Nanobody variants against a bacterial glutaredoxin

The target is a bacterial glutaredoxin with this sequence: MPQIEIYTQPGCPYCIRAVGLLESKKVDFKEINAPRGTKEREESIERSGGRTTVPQVFVDGQLIGGCDDLMALERQGQLDAKLGLG

The starting binder is a nanobody with this sequence: ELQLVESGGGLVQAGGSLTVSCAASGRALSEYLMAWSRQAPGKERELVAGILISGRTFYADTVKGRFTISRDNAKNTLYLQMNSLKPEDTAMYYCAAKDEYSTDPSDVFEYWGQGTQVTVSG

Backbone model:
Amino acid sequence: MPQIEIYTQPGCPYCIRAVGLLESKKVDFKEINAPRGTKEREESIERSGGRTTVPQVFVDGQLIGGCDDLMALERQGQLDAKLGLG
Amino acid sequence: ELQLVESGGGLVQAGGSLTVSCAASGRALSEYLMAWSRQAPGKERELVAGILISGRTFYADTVKGRFTISRDNAKNTLYLQMNSLKPEDTAMYYCAAKDEYSTDPSDVFEYWGQGTQVTVSG
Repeated sequence: MPQIEIYTQPGCPYCIRAVGLLESKKVDFKEINAPRGTKEREESIERSGGRTTVPQVFVDGQLIGGCDDLMALERQGQLDAKLGLG
Repeated sequence: ELQLVESGGGLVQAGGSLTVSCAASGRALSEYLMAWSRQAPGKERELVAGILISGRTFYADTVKGRFTISRDNAKNTLYLQMNSLKPEDTAMYYCAAKDEYSTDPSDVFEYWGQGTQVTVSG
């Protein structure tokens, strides 16, 4: 089972859309609260190779991207495969 | 307004070492996410290393273990120590900065130096 992690912050519309998409796929995922100035945000920046925005989504430790990246993968029919869905 | 000037580039033999520097002025570089990027002829610009406001660092896989980013806040200077250099490391090296708290989804760096050339021969 793939480990899915998403870095978010409260009140973030892009985060709400990304979480909603993951929920629609019925996958288990860990939401990491990462407001600006927290260690969690620094972790997101480090793991993404310098992306300072949220959301950022990782599958088995590999960056999938932010909200726009997820939406693009979904439009291209590639998101299910990235999430380990058959 | 933050201004960035690189120096220390040059010609070095494969397997050698070189340190490039980036002098910042106008603002303290400790207020930014600082990074080194490089561009080889005919290639796209590549982010090679970064350092967060906290001092936490990250590296591209292609340089991990060979390059070290560091900063000296008292001198307002960013460094990139490059060891075990390969011909593939030949590039113009740029110092860059962005607001670590930016909400801009483009994730672009806002401030750039003019670059310093590193050429690895052999």

All structures and binding outcomes described here are computational predictions, and none has been measured.

Trial 1 makes the change P105S in the binder's CDR3 loop (residues are numbered sequentially along each chain). Pro105 only grazes the target's Thr53. The variant ranks lower than the start, which remains the incumbent, meaning the best design so far. It cannot be placed reliably on the target, so its contacts are unknown. Proline restricts the backbone, and serine may leave the loop too flexible.

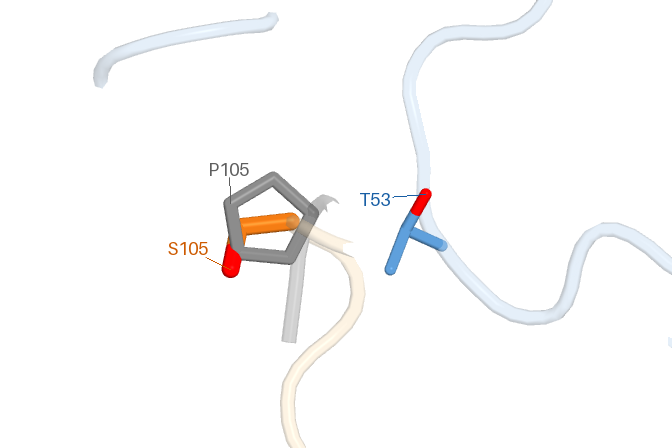
P105S is overlaid on the earlier pose near target Thr53, with the old side chain gray, the new one orange and the target blue. Throughout, dashed lines are the polar contacts of just the one model drawn; the description keeps to bonds found in a majority of the models.

Trial 2 combines L33E, E100D and T103S. The binder's Leu33, in CDR1, brushes target Ile45, Gly50 and Thr52. Its Glu100 rests against target Ile45, close to the like-charged Glu42, and its Thr103 skims target Arg36 and Thr53. The predicted effect is strongly negative, and no dependable complex emerges. Putting a charge at 33 or shortening the side chain at 100 could spoil the packing around Ile45, but the changes cannot be judged separately.

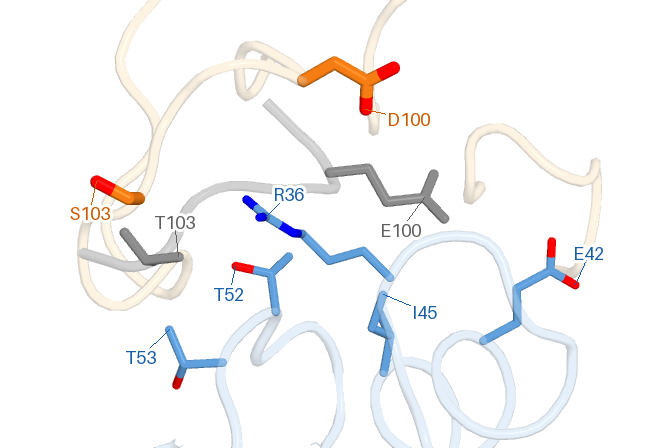
T103S and E100D are overlaid on the earlier pose with target Arg36, Glu42, Ile45, Thr52 and Thr53.

Trial 3 tries T57H, F58N and S102Y. In CDR2, Thr57 lightly meets the target's Glu46, while Phe58 lies against target Glu46, Gly49 and Gly50. The backbone of binder Ser102 hydrogen-bonds to target Thr52. This variant ranks far lower, and its placement is uncertain. Glycines leave their backbone exposed for a flat ring to cover, so losing the phenylalanine is a plausible cause, though a bulky tyrosine at 102 could also interfere.

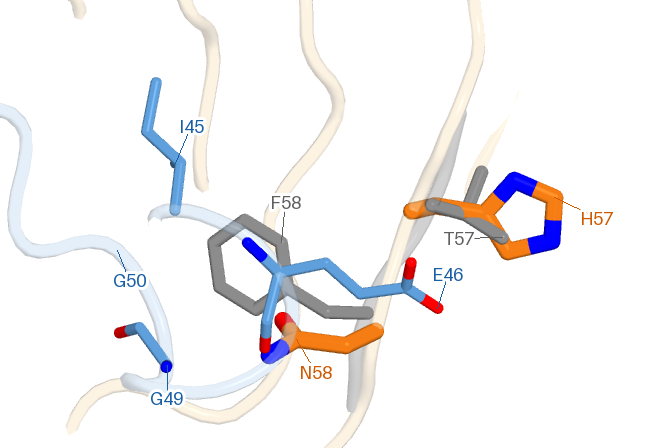
F58N and T57H are overlaid on the earlier pose with target Ile45, Glu46, Gly49 and Gly50.

Trial 4 brings together L33D, S54A and R56T. Besides the light contacts of binder Leu33, this involves two links from CDR2 to an acidic target helix: Ser54 hydrogen-bonds to Glu42, and Arg56 leans on Glu43 and forms a salt bridge with Glu46. The variant is expected to be a much weaker binder and has no trustworthy modelled position. Removing those polar partners while adding a negative charge probably suits the helix poorly.

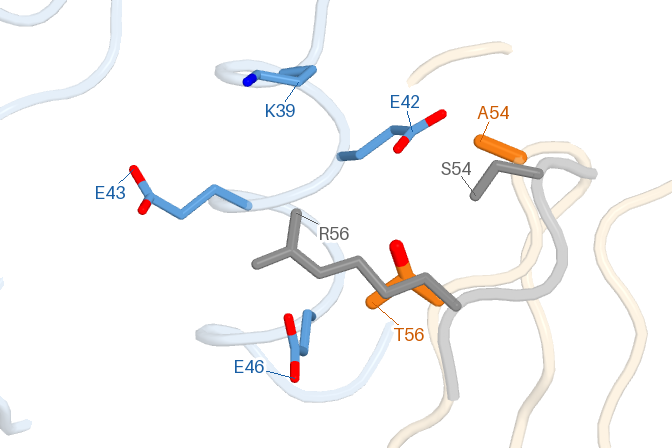
R56T and S54A are overlaid on the earlier pose with target Lys39, Glu42, Glu43 and Glu46.

Trial 5 tests E100G alone, removing the binder side chain that touches target Ile45 and sits near the negative charge of Glu42. It ranks far lower, with no reliable contacts to inspect. Any relief from repulsion is apparently outweighed, perhaps because glycine cannot cover Ile45 and also loosens CDR3.

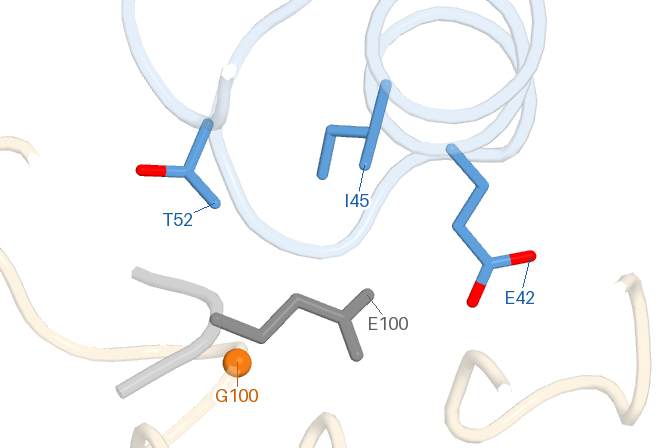
E100G is shown with target Glu42, Ile45 and Thr52.

Trial 6 makes L52F, D104G and P105D. The binder's Leu52 sits against target Glu42 and Ile45, while its Asp104 and Pro105 just reach target Thr53. The predicted effect is large and negative, and the binding geometry is unresolved. A rigid ring may crowd the helix, or gaining glycine and losing proline may unsettle CDR3.

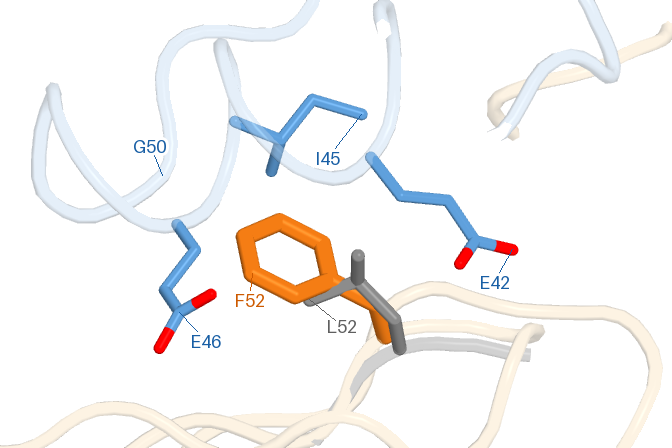
L52F is overlaid on the earlier pose with target Glu42, Ile45, Glu46 and Gly50.

Trial 7 is D107N. In CDR3, Asp107 lies against the target's Arg51 and hydrogen-bonds to the backbone of Thr52. The variant ranks higher and becomes the incumbent. Asn107 keeps those contacts and adds a hydrogen bond to target Thr53, while binder Lys98 shifts its hydrogen bond from the target's Gly50 backbone to Thr52. A neutral amide can both donate and accept hydrogen bonds, which may suit this loop better than a carboxylate does, even with an arginine nearby.

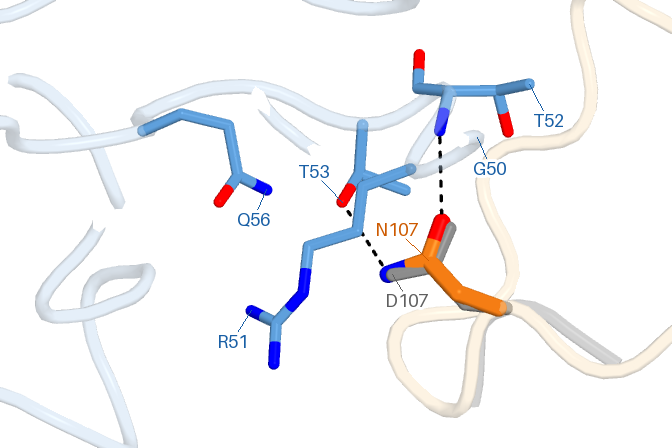
D107N is shown with target Gly50, Arg51, Thr52, Thr53 and Gln56.

Trial 8 applies L52M to the CDR2 leucine that contacts target Glu42 and Ile45. The predicted effect is positive, and the change is carried forward. Met52 retains these contacts and also reaches target Glu46, while binder Phe58 now meets target Ile45. The longer, flexible side chain may help CDR2 settle against the helix, at least in this version of the binder.

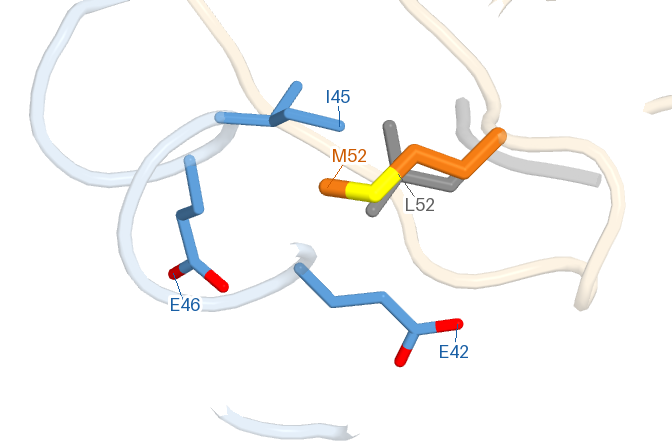
L52M is shown with target Glu42, Ile45 and Glu46.

Trial 9 pairs S54K with F58R. Binder Ser54 hydrogen-bonds to target Glu42, and binder Phe58 covers target Ile45, Glu46, Gly49 and Gly50. The pair ranks far below the incumbent and yields no credible arrangement on the target. Positive charges look attractive beside an acidic helix, but they probably cannot make up for the fit of a small hydroxyl, an aromatic ring, or both.

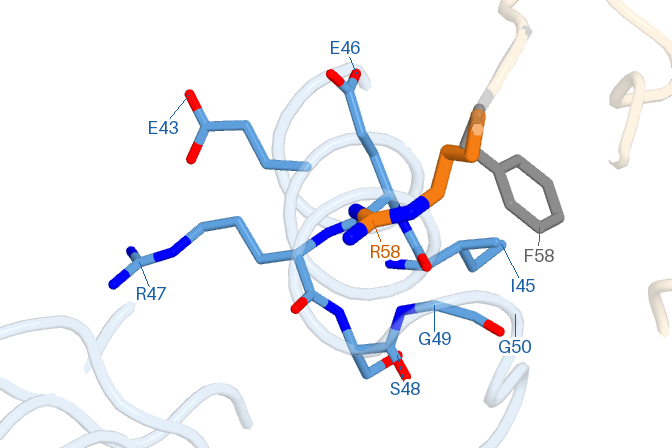
F58R is overlaid on the earlier pose with target residues including Ile45, Glu46, Gly49 and Gly50.

Trial 10 introduces E100Q and S106R. The binder's Glu100 touches target Ile45 near Glu42, whereas its Ser106 has no lasting target contact. The result is expected to be a stronger binder, and both changes are kept. Gln100 still rests on Ile45, now without the like-charge pairing. Binder Tyr101 trades its backbone hydrogen bond with target Arg36 for a bond to the Gly37 backbone and contact with Arg41. Keeping the side chain's length while removing its charge likely helps, which fits the poor showing of glycine here. Arg106 finds no steady partner, though its charge could contribute from a distance.

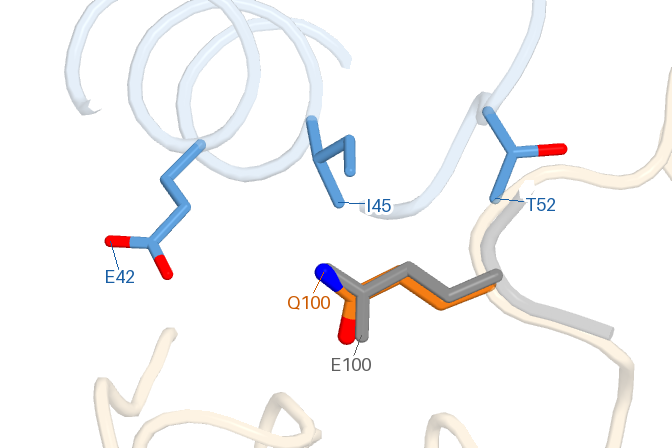
E100Q is shown with target Glu42, Ile45 and Thr52.

Trial 11 uses S54Y and F58H, replacing the binder serine bonded to target Glu42 and the ring spanning target Ile45, Glu46, Gly49 and Gly50. It ranks far lower, and its contacts cannot be assigned with confidence. Tyrosine may be too large for the serine's place, and histidine may be too small and polar to stand in for phenylalanine.

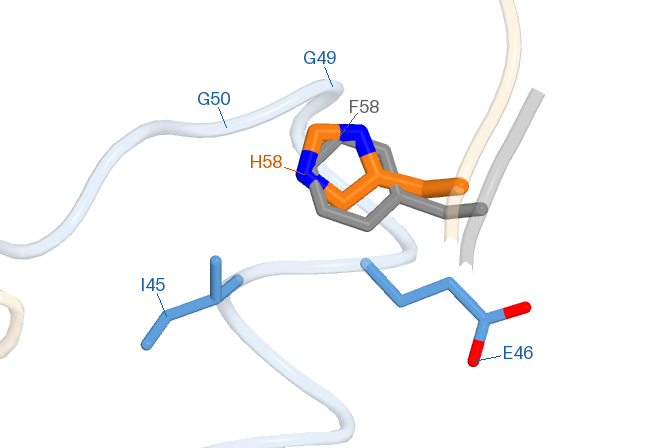
F58H is shown with target Ile45, Glu46, Gly49 and Gly50.

Trial 12 couples F58H with D104S. Binder Phe58 bridges the target helix and the adjoining glycines, while binder Asp104 only brushes target Thr53. The predicted effect is sharply negative, with no well-defined complex. Every variant lacking Phe58 has fared badly, which points to that ring as important, although it is never changed alone.

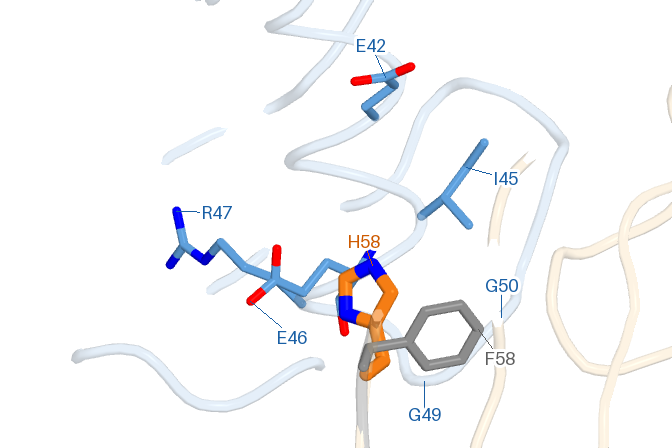
F58H is overlaid on the earlier pose with target residues including Glu42, Ile45, Glu46 and Gly50.

Trial 13 alters CDR3 with D99N, V108R and F109W. Asp99 grazes the target's Thr52, and neither Val108 nor Phe109 contacts the target consistently. This variant ranks higher and takes over as the incumbent. Asn99 still grazes Thr52, Arg108 has no regular partner, and Trp109 just reaches target Gly50. Binder Tyr101 regains its backbone hydrogen bond to target Arg36. These modest differences do not clearly explain the gain, which may come from loop shape or a more positive overall charge.

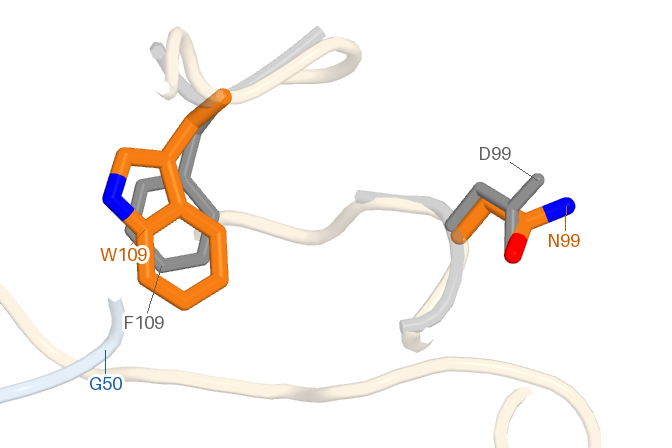
D99N and F109W are shown with target Gly50.

Trial 14 makes the reversal N107D. Binder Asn107 lies against target Arg51 and hydrogen-bonds to the backbones of Thr52 and Thr53, as well as to the Thr53 side chain. The predicted effect is negative, so asparagine stays. Asp107 still touches Arg51 and bonds to both threonines, but binder Tyr101 loses its bond to target Gly37, and binder Ser102 loses its bond to target Thr52. The amide's advantage may therefore lie in how it lets the rest of CDR3 sit.

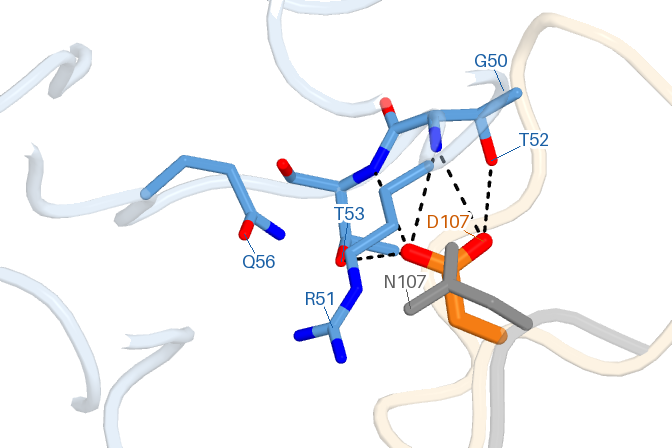
N107D is shown with target Gly50, Arg51, Thr52, Thr53 and Gln56.

Trial 15 tests M52H, where the binder's methionine rests on target Glu42, Ile45 and Glu46. The variant is expected to be a weaker binder. His52 keeps these neighbours and adds a hydrogen bond to Glu46, yet binder Arg56 no longer packs against target Glu42, and binder Phe58 loses target Gly49 and Gly50. A stiff, polar ring seems to gain its own bond at the expense of the surrounding fit.

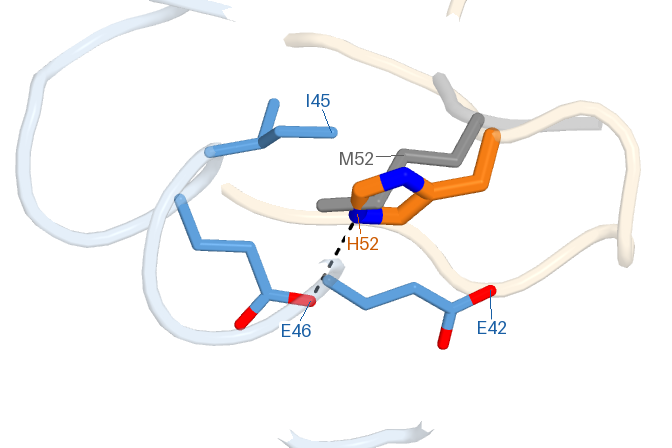
M52H is shown with target Glu42, Ile45 and Glu46.

Trial 16 combines Q100E and N107G. Binder Gln100 contacts target Ile45, and binder Asn107 engages the target loop from Arg51 to Thr53. The combination ranks far lower. Glu100 keeps the Ile45 contact but returns a negative charge beside target Glu42, and Gly107 has no steady hold on the target. Binder Phe58 also loses target Ile45, and binder Tyr101 its bond to target Gly37. Renewed repulsion and lost hydrogen bonds probably both matter.

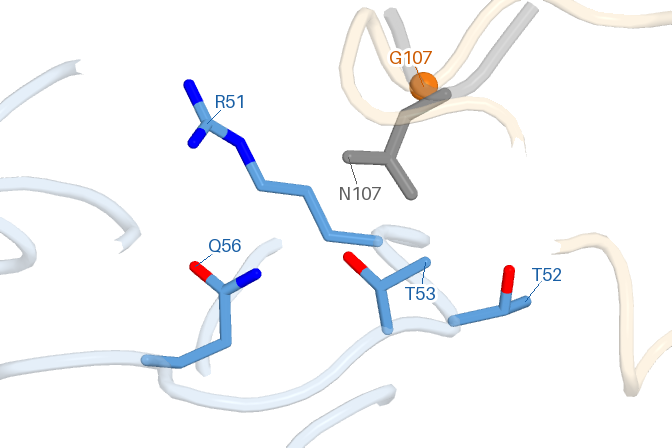
N107G is shown with target Arg51, Thr52, Thr53 and Gln56.

Trial 17 is W109F, at a binder tryptophan that only skims target Gly50. It ranks lower, and the incumbent stands. Phe109 makes no persistent target contact, and the backbone bond from binder Tyr101 to target Arg36 disappears. This isolates tryptophan as a useful part of trial 13, possibly because its larger ring supports the shape of CDR3.

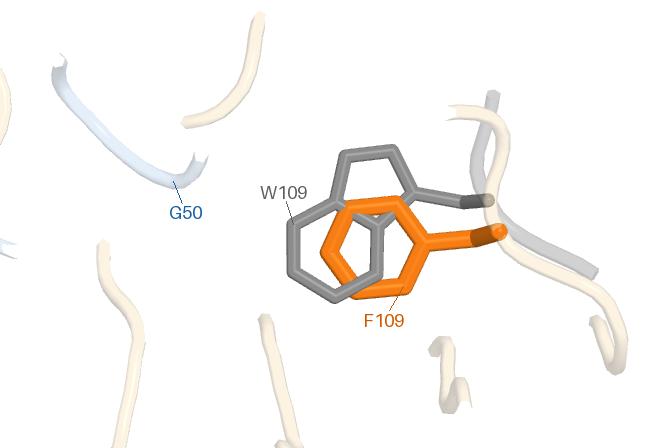
W109F is shown with target Gly50.

Trial 18 tries M52L, exchanging the binder methionine that meets target Glu42, Ile45 and Glu46. The ranking is essentially unchanged, and methionine is retained. Leu52 does not reach Glu46, and binder Phe58 loses target Ile45. The contacts gained in trial 8 thus vanish at no clear cost, suggesting that they matter less once CDR3 has changed.

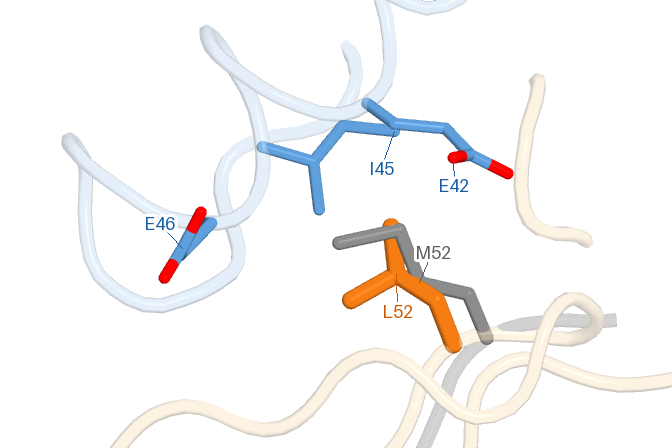
M52L is shown with target Glu42, Ile45 and Glu46.

Trial 19 makes T57H alone, at a CDR2 residue in marginal contact with target Glu46. The predicted effect is neutral, so threonine stays. His57 touches Glu46 just as lightly. This tolerance suggests that the drop in trial 3 owes more to F58N, S102Y or both.

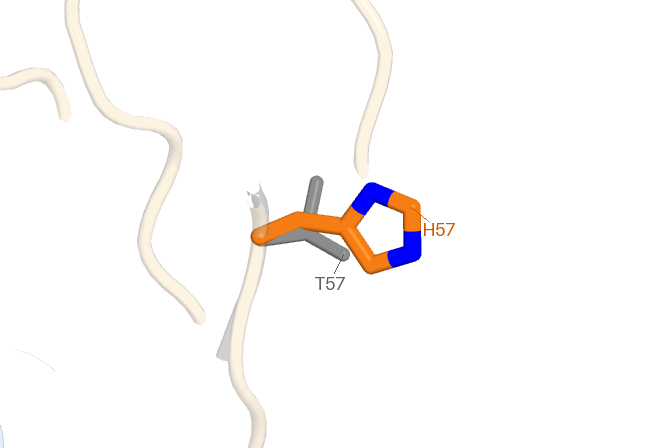
T57H is shown with no target residue close enough to be drawn.

The best design overall is the one from trial 13, carrying L52M, D99N, E100Q, S106R, D107N, V108R and F109W. It ranks far higher than the start, and its interface is predicted with confidence.

Its sequence is: ELQLVESGGGLVQAGGSLTVSCAASGRALSEYLMAWSRQAPGKERELVAGIMISGRTFYADTVKGRFTISRDNAKNTLYLQMNSLKPEDTAMYYCAAKNQYSTDPRNRWEYWGQGTQVTVSG

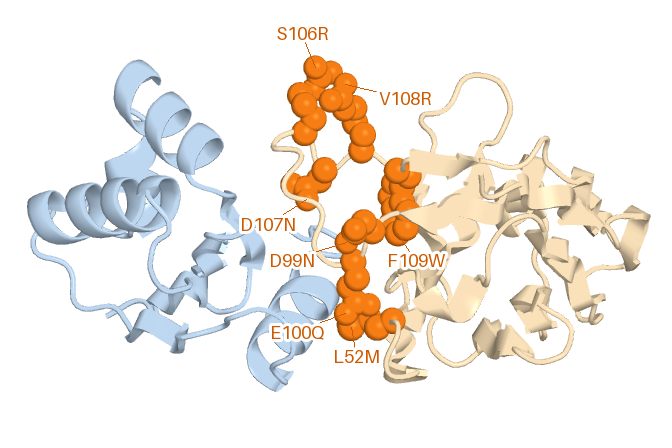
The whole final complex is shown with the target pale blue, the binder pale orange and the side chains that differ from the start as orange spheres.

The predictions favor a binder whose CDR2 fits closely against the target's acidic helix. That means methionine or leucine at 52 against target Glu42 and Ile45, a small hydrogen-bonding serine at 54, and arginine at 56 for salt bridges with target Glu42 and Glu46. Phenylalanine at 58 covers the surface from target Ile45 to Gly50. The support for 54, 56 and 58 comes from their contacts and from combined changes, while 57 tolerates histidine.

In CDR3, the predictions favor neutral amides: glutamine at 100 over target Ile45, and asparagine at 107 against target Arg51, Thr52 and Thr53. Binder Lys98 and Ser102 hold the same target loop at Gly50 and Thr52, binder Tyr101 engages target Arg36, Gly37 and Arg41, and tryptophan at 109 appears to help indirectly. The changes to avoid are acids or glycine at 100 and 107, rings at 52, polar replacements for Phe58, loss of Pro105 and, less certainly, acids at 33 or bulky residues at 54.